# An antibody Fv against bacterial glutaredoxin

The binder covered a patch of glutaredoxin where a largely hydrophobic loop ran into a helix, with a second helix offering an aromatic ring and a negative charge alongside.

Target sequence: MSQPEITIYSTLVCPYCVAAKNFLKSKNLEWKEIRIDLDPAEREKMMARAKRTSVPQIFVGDVHVGGYDDMMALHREGKFEPLLAGSKE

Starting Fv: VH: QVQLQQSGPRLVRPSQTLSLTCAISGDSITKRDLFWSWIRQSPSRGLEWLGRTFAVDEWYNDYAVSVKSRITVNPDTSRNQFTLQLNSVTPEDTALYYCARSDHMIGPGAFDYWGQGTLVTVSS VL: QSALTQPASVSGSPGQSITISCTGTSSDIGGSGYVSWYQQHPDKAPKVLLYDVSKRPSGVSSRFSGSKSGNTASLTISGLQAEDQADYHCSSINDKGNQVFGGGTKLTVL

The predicted pose of the binder on its target:
């Protein structure tokens, strides 16, 4: 089974975006970064998908993980890593 | 009542390391959403941002491209302060050095508190 | 030099309005919503007047206003007062996340 794509919606200077990317890097994971400060259409798409206006917003495939604190909460509970294995749908 | 108090040597020889300290009162260096920066000012270059440190669950740094190979900004949480180390200095590094705070929630480039400034001369 | 270009000096009389320009490349300022302005009196640290182009921190007079169009940001000071005599610096965050500054403008109140 292929790994789902990780997407991070971000802005240029965002401490939680930096922390989220460094966490993924520490796990040898790659991500697609979408800069909402450069692209208003992507900002509207993020708000529609996440129902949130803040960055970062993290997706694993179509699963909305949330922001940095949400991702770290899932990680502490052992629930983030199963998403990467293409969890049962 | 946030205050930033600077200290460090005012004369540094070429090729040595420039080291400055910024002590913070009225705020915590570990407070999330805050950036702690070093900025310098000279007649030839004006104001120049050098880099910042900030905390989330751990410490991170961003450095200006122009000094990235020579700079380190380190937090000291036990003393509620942060330092600048700039290696291999030349006379072009002579400047008035400031530490400054900005708040990501207000604006990452809005430096709302500044230290008093330290004039550092790089000379033989 | 400076990534952002400001006039070296401007002057005005008490009660007048003046505008200071700040121009850069699209990578340094054109796409940036993070323009800030600083007032600096002699022998003092800079003090932030505006952030995010036009927003004022608490305690800053409404005489200070800001705008941006394309690659140029502007600071307007209305109702000039003697204490407005100072240096003024603009700043932006470029497309690499680096803070960049203008060369500064010396305002003289005549």
């Amino acid at each position: 089974m292929s790994q789902p794509e990780i997407t991070i919606y971000s802005t240029l200077v965002c401490p939680y975006c930096v922390a989220a990317k460094n966490f993924l890097k520490s796990k040898n994971l790659e991500w697609k970064e979408i800069r909402i400060d450069l692209d208003p259409a992507e900002r509207e798409k993020m708000m529609a998908r996440a129902k949130r206006t803040s960055v970062p917003q993290i997706f694993v495939g179509d699963v909305h993980v949330g922001g940095y604190d949400d991702m770290m909460a899932l990680h502490r509970e052992g629930k983030f890593e199963p998403l990467l294995a293409g969890s049962k749908e | 009542q946030v205050q930033l108090q600077q200290s460090g040597p005012r004369l540094v020889r070429p090729s040595q390391t420039l080291s400055l300290t910024c002590a913070i009162s009225g705020d915590s260096i570990t407070k999330r959403d805050l950036f702690w920066s070093w900025i310098r000012q000279s007649p030839s270059r004006g104001l120049e941002w050098l880099g910042r440190t900030f905390a989330v669950d751990e410490w991170y740094n961003d450095y200006a491209v122009s000094v990235k190979s020579r700079i380190t900004v380190n937090p000291d949480t036990s003393r509620n302060q942060f330092t600048l180390q700039l290696n291999s200095v030349t006379p072009e590094d002579t400047a008035l050095y400031y530490c400054a705070r900005s708040d990501h929630m207000i604006g990452p480039g809005a430096f709302d508190y500044w230290g008093q400034g330290t004039l550092v001369t790089v000379s033989s | 030099q400076s990534a952002l270009t400001q006039p070296a000096s401007v002057s005005g009389s008490p009660g007048q309005s003046i505008t200071i320009s700040c121009t850069g490349t699209s990578s340094d300022i054109g796409g940036s919503g993070y323009v800030s302005w600083y007032q600096q009196h002699p022998d003092k640290a800079p003090k932030v007047l505006l952030y995010d182009v036009s927003k004022r921190p608490s305690g800053v007079s409404s005489r200070f206003s800001g705008s941006k169009s394309g690659n140029t940001a502007s600071l307007t000071i209305s109702g000039l007062q003697a204490e407005d005599q100072a240096d003024y610096h603009c700043s932006s965050i470029n497309d690499k996340g680096n803070q960049v500054f203008g060369g500064g403008t010396k305002l003289t109140v005549l």

Residues are numbered sequentially along each chain, not by an antibody convention. All structures and outcomes here were computed, and none was measured in an assay. Each variant was built from, and compared with, the best design so far, called the parent.

## The heavy-chain loops around target Pro15 and Tyr16

With heavy-chain Arg32→Trp/light-chain Asn94→Phe, predicted affinity fell sharply. Arg32 had rested against target Tyr16 and formed a salt bridge with target Asp69, while Asn94 only grazed target Leu12. Tryptophan could not supply that charge, but the variant had no reliable pose, and the two swaps could not be separated.

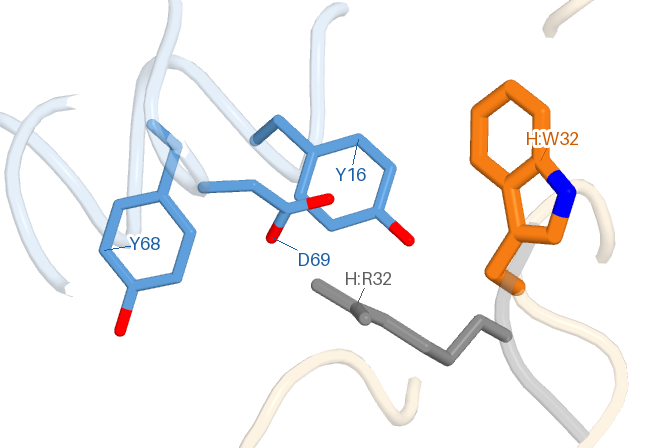
Heavy-chain Arg32→Trp, with the old side chain gray, the new one orange, and target Tyr16, Tyr68 and Asp69 blue. Dashes in these pictures mark polar contacts in a single prediction; the text follows the consensus of the predictions, so the two can differ.

Heavy-chain Arg32→Tyr/Phe54→Ile was predicted to bind far worse. The pair removed both the charge facing target Asp69 and the ring lying against target Pro15 and Val18. No trustworthy placement emerged, and either loss could have been responsible.

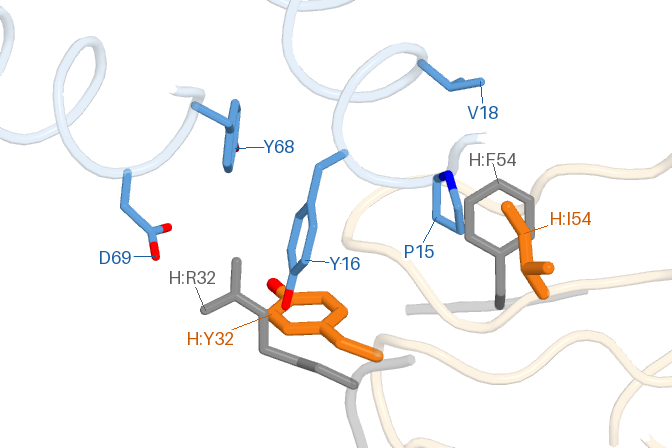
Heavy-chain Arg32→Tyr/Phe54→Ile near target Pro15, Tyr16, Val18 and Asp69.

Heavy-chain Asp33→Phe/His104→Arg greatly reduced predicted binding. Asp33 had hydrogen-bonded to target Tyr16, and His104 had leaned on target Pro15. The larger replacements may have crowded this region, though the pose was too uncertain to tell.

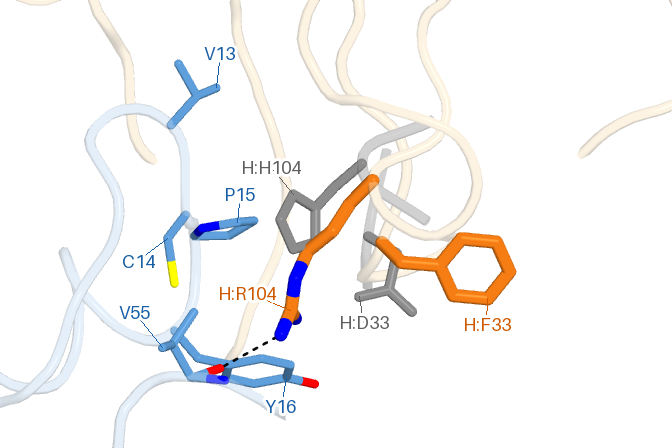
Heavy-chain Asp33→Phe/His104→Arg near target Val13, Cys14, Pro15 and Tyr16.

After heavy-chain Phe54→Val alone, the modelled interface deteriorated markedly. Valine still met target Pro15 but no longer reached Val18. Nearby, heavy-chain Val56 lost target Ala19, heavy-chain Tyr60 lost target Asn22, and the hydrogen bond to target Tyr16 passed from heavy-chain Asp33 to Arg32. The broad phenyl ring probably both covered the hydrophobic helix surface and helped seat its neighbours.

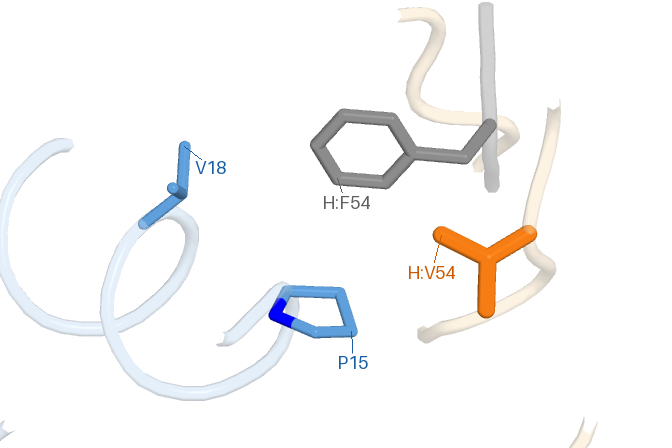
Heavy-chain Phe54→Val beside target Pro15 and Val18.

Heavy-chain Asp33→Gly improved predicted binding and became the parent. The hydrogen bond to target Tyr16 disappeared, and glycine merely brushed that residue and Pro15, so the contacts did not explain the gain. Partly burying a carboxylate can cost more than one hydrogen bond repays, and glycine may also have let the loop relax.

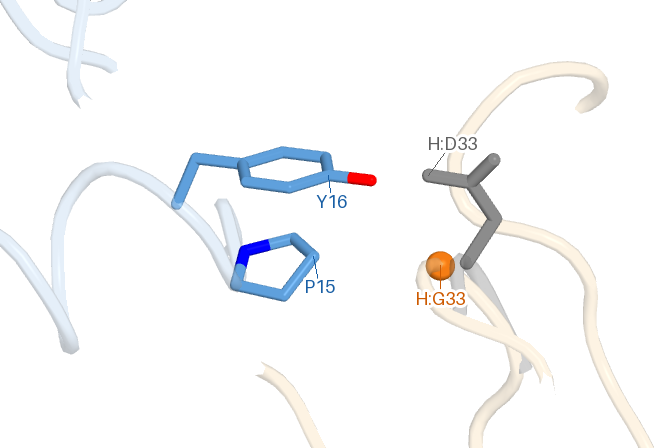
Heavy-chain Asp33→Gly beside target Pro15 and Tyr16.

On this parent, heavy-chain Arg32→Trp by itself made predicted affinity fall steeply. Arginine's contacts with target Tyr16 and Asp69 gave way to a complex with no dependable arrangement. Arginine probably suited the site because its flexible stem could lie along a ring while its tip reached a carboxylate, a combination that rigid, neutral tryptophan could not offer.

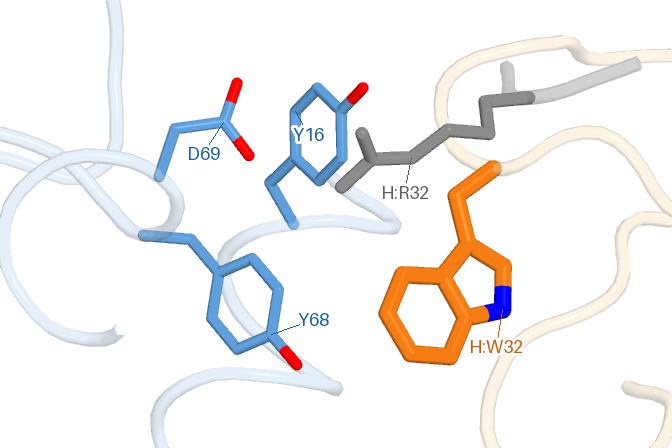
Heavy-chain Arg32→Trp near target Tyr16, Tyr68 and Asp69.

## CDR-H2 on the helices and the light chain at the loop

Predicted binding was much reduced by heavy-chain Val56→Trp/light-chain Ile93→Phe. Val56 had nestled among target Pro15, Tyr16, Ala19 and Tyr68, and Ile93 against target Leu12 and Val13. Either site may have lacked room for an aromatic ring, but no convincing pose showed which.

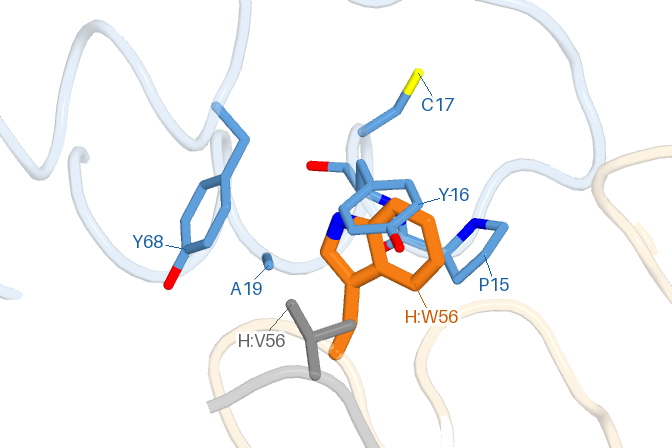
Heavy-chain Val56→Trp, overlaid on the parent's pose, among target Pro15, Tyr16, Ala19 and Tyr68.

Heavy-chain Val56→Tyr/Tyr60→Phe was predicted to bind much worse. One swap put a ring into valine's snug site, and the other removed the hydroxyl from a ring covering target Val18, Ala19 and Asn22. Crowding at position 56 seemed plausible, although the new contacts could not be established.

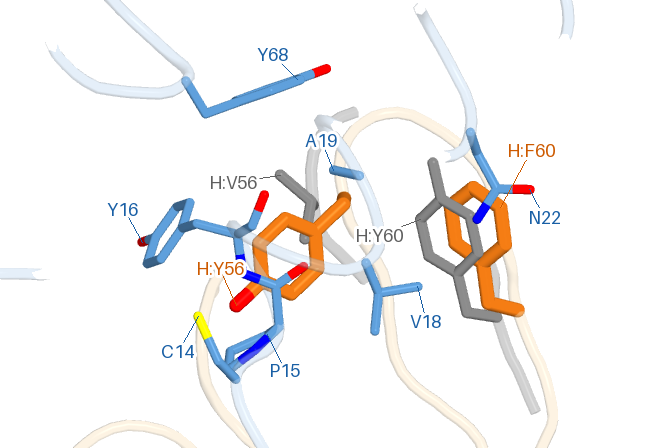
Heavy-chain Val56→Tyr/Tyr60→Phe, overlaid on the parent's pose, near target Pro15, Val18, Ala19, Asn22 and Tyr68.

Light-chain Gly97→Ala left predicted binding essentially unchanged and was not kept. Glycine had skimmed target Leu12 and Val13, whereas alanine's methyl group settled against Leu12. That small hydrophobic contact brought no evident benefit.

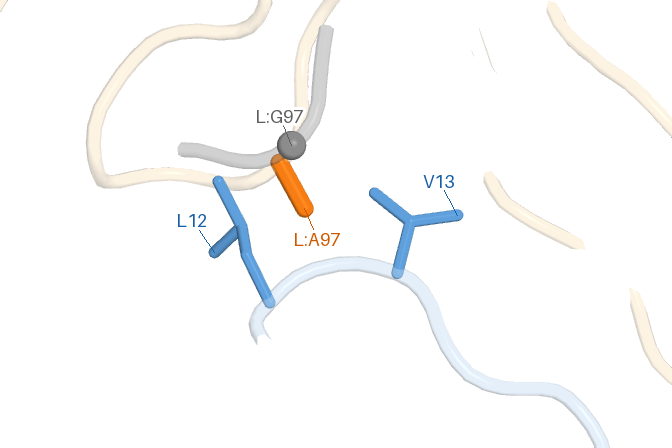
Light-chain Gly97→Ala beside target Leu12 and Val13.

With heavy-chain Tyr60→Phe alone, predicted affinity held steady, and the parent stayed. The ring still covered target Val18, Ala19 and Asn22, and heavy-chain Glu58 gained a hydrogen bond to that asparagine. The hydroxyl therefore looked dispensable, pointing to Val56→Tyr as the likelier problem in the earlier pair.

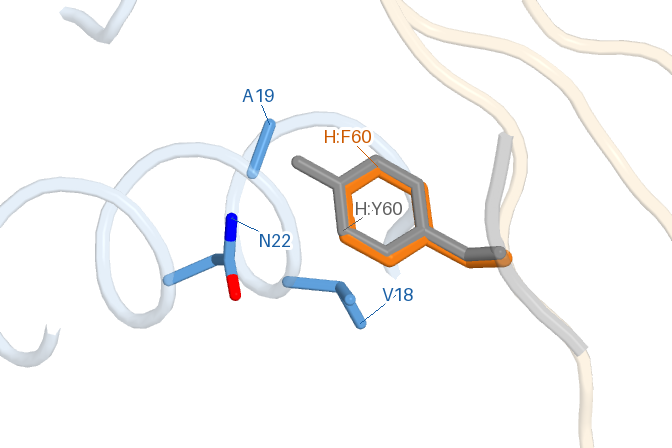
Heavy-chain Tyr60→Phe beside target Val18, Ala19 and Asn22.

Light-chain Tyr34→Val/Gly97→Thr made little difference to predicted binding and was set aside. Position 34 lost its hydrogen bond to target Asp37, while threonine made fuller contact with target Leu12 and Val13. The effects may have cancelled, or both may have been small.

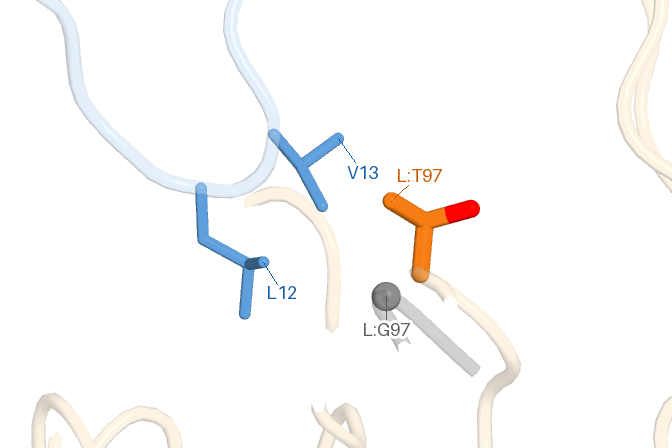
Light-chain Gly97→Thr beside target Leu12 and Val13.

Light-chain Gly97→Tyr reduced predicted binding. Tyrosine lay against target Leu12, as alanine had, so that contact alone did not account for the decline. Since alanine and threonine had been tolerated, the bulky ring was perhaps harder for the loop to accommodate.

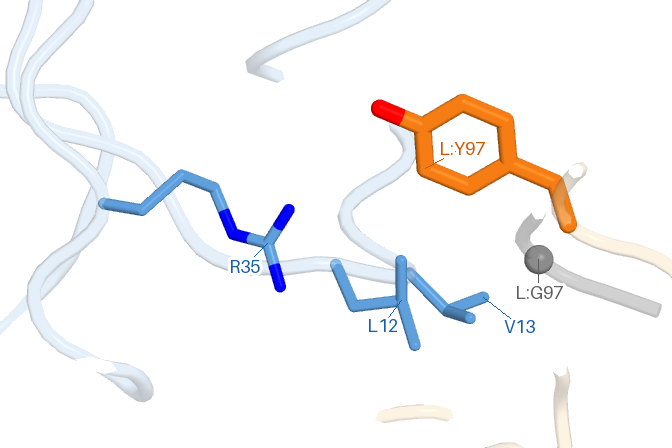
Light-chain Gly97→Tyr near target Leu12, Val13 and Arg35.

## CDR-H3 beside target Cys14

With heavy-chain Ala55→Tyr/His104→Tyr, predicted affinity rose, and both swaps joined Gly33 in the new parent. His104 had touched target Cys14 and Pro15 in the previous parent, and tyrosine extended that coverage to Val13. Heavy-chain Tyr60 also gained a hydrogen bond to target Asn22. Position 55 made no lasting target contact before or after. A larger ring over the hydrophobic loop was thus the simplest explanation, but an indirect contribution from Tyr55 remained possible.

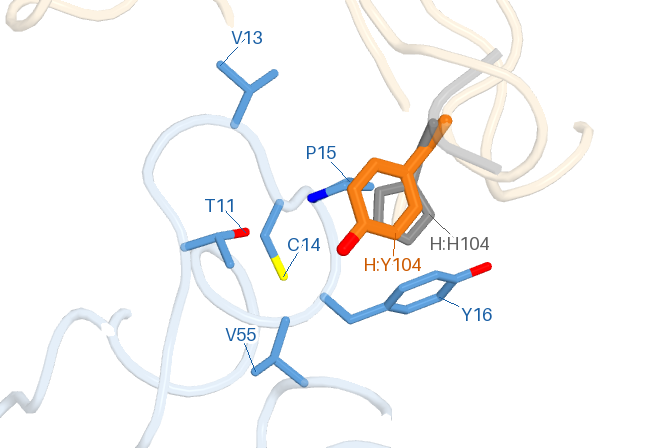
Heavy-chain His104→Tyr near target Val13, Cys14 and Pro15.

Heavy-chain Tyr104→Asn/light-chain Asp95→Leu caused the modelled interface to deteriorate severely. The small, polar asparagine kept target Pro15 but lost Val13 and Cys14. Position 95 went from grazing target Leu12 to grazing both Leu12 and Leu38, and light-chain Tyr34 gained contact with target Leu12. The result fitted a need for broad coverage at position 104, though the second swap prevented a clean test.

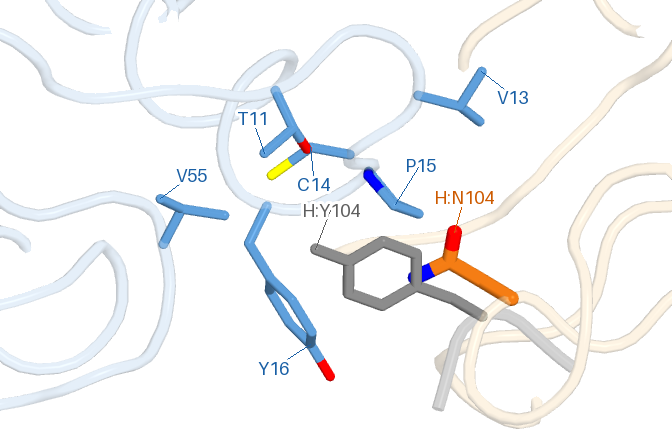
Heavy-chain Tyr104→Asn near target Val13, Cys14 and Pro15.

## CDR-H1 and the rim of the interface

Heavy-chain Arg32→Val was predicted to bind worse. Valine preserved the contact with target Tyr16 but lost the salt bridge to Asp69, and a new contact between light-chain Tyr34 and target Leu12 did not compensate. This suggested that arginine's charge mattered beyond its packing. The larger penalty for tryptophan, on an earlier parent, may have reflected bulk as well.

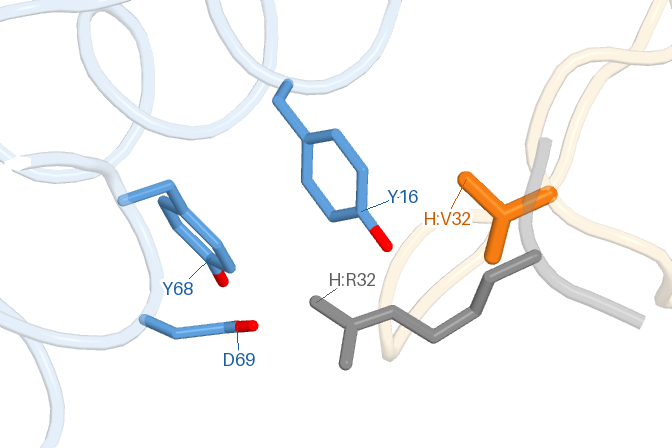
Heavy-chain Arg32→Val near target Tyr16, Tyr68 and Asp69.

After heavy-chain Phe35→Arg/Glu58→Arg, predicted affinity fell far below the parent's. Phe35 had covered target Val13 and Pro15, and Glu58 had hydrogen-bonded to target Asn22. Placing a charge against nonpolar side chains was probably costly, but with two swaps and no credible pose, the charge reversal at position 58 could also have contributed.

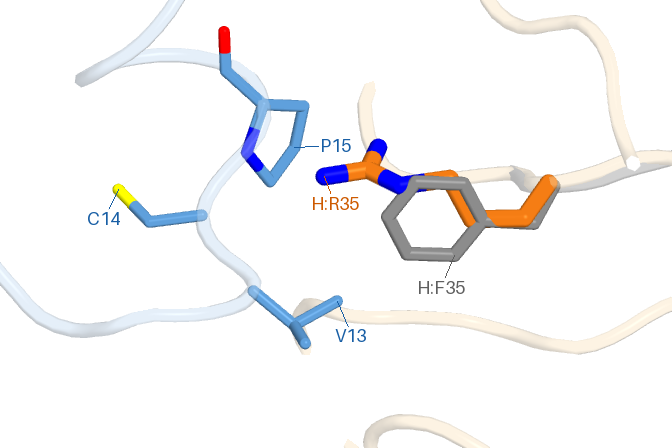
Heavy-chain Phe35→Arg, overlaid on the parent's pose, near target Val13, Cys14 and Pro15.

For light-chain Ser32→Tyr/Gln99→His, predicted binding was about the same, and neither swap was retained. Tyrosine reached target Leu12 and Leu38, where serine had made no consistent contact, while neither residue at position 99 engaged the target steadily. Once again, extra contact around target Leu12 brought no clear gain.

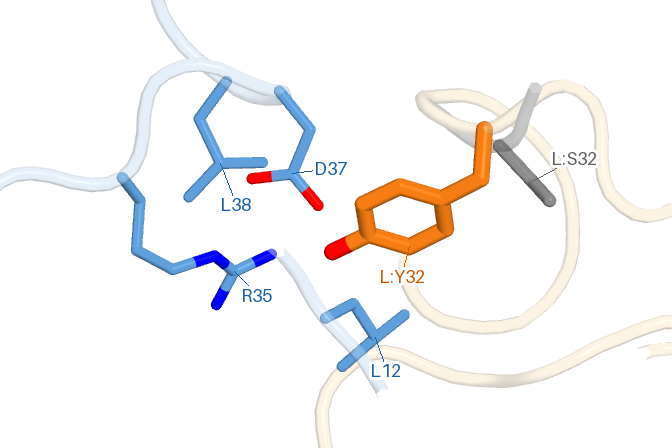
Light-chain Ser32→Tyr near target Leu12, Arg35, Asp37 and Leu38.

## The whole interface

The best design carried heavy-chain Asp33→Gly/Ala55→Tyr/His104→Tyr with the original light chain. It was predicted to bind better than the starting Fv, and its interface was modelled with confidence.

Final Fv: VH: QVQLQQSGPRLVRPSQTLSLTCAISGDSITKRGLFWSWIRQSPSRGLEWLGRTFYVDEWYNDYAVSVKSRITVNPDTSRNQFTLQLNSVTPEDTALYYCARSDYMIGPGAFDYWGQGTLVTVSS VL: QSALTQPASVSGSPGQSITISCTGTSSDIGGSGYVSWYQQHPDKAPKVLLYDVSKRPSGVSSRFSGSKSGNTASLTISGLQAEDQADYHCSSINDKGNQVFGGGTKLTVL

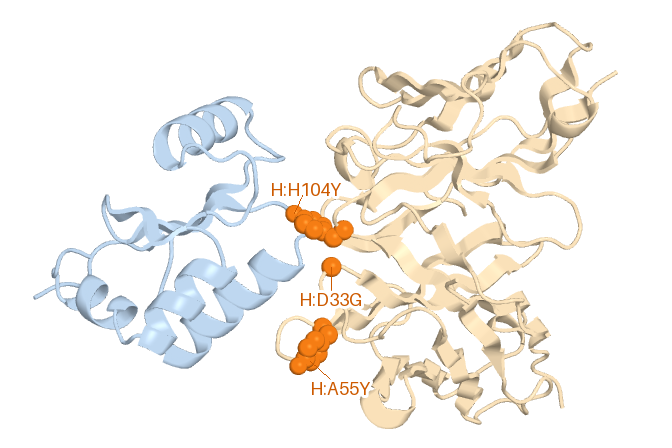
The final complex, with the target pale blue, the binder pale orange, and side chains that differ from the start as orange spheres.

The predictions favored a heavy chain that surrounded target Val13, Cys14, Pro15 and Val18 with aromatic rings at positions 35, 54 and 104, and kept compact Val56 between the helices. Of these, only Phe54 was tested alone. They also favored heavy-chain Arg32 spanning target Tyr16 and Asp69, and glycine over aspartate at heavy-chain position 33, while either tyrosine or phenylalanine served at position 60. Heavy-chain Asp57 and Glu58 supplied hydrogen bonds to target Tyr68 and Asn22, and heavy-chain Pro108 and light-chain Ile93 completed the cover of target Val13.

On the heavy chain, the predictions argued against removing the charge at position 32 or shrinking the ring at 54. Less directly, they argued against enlarging Val56, placing arginine at 35, or using a small polar residue at 104. On the light chain, added packing near target Leu12 offered no predicted advantage, and position 97 was best kept small.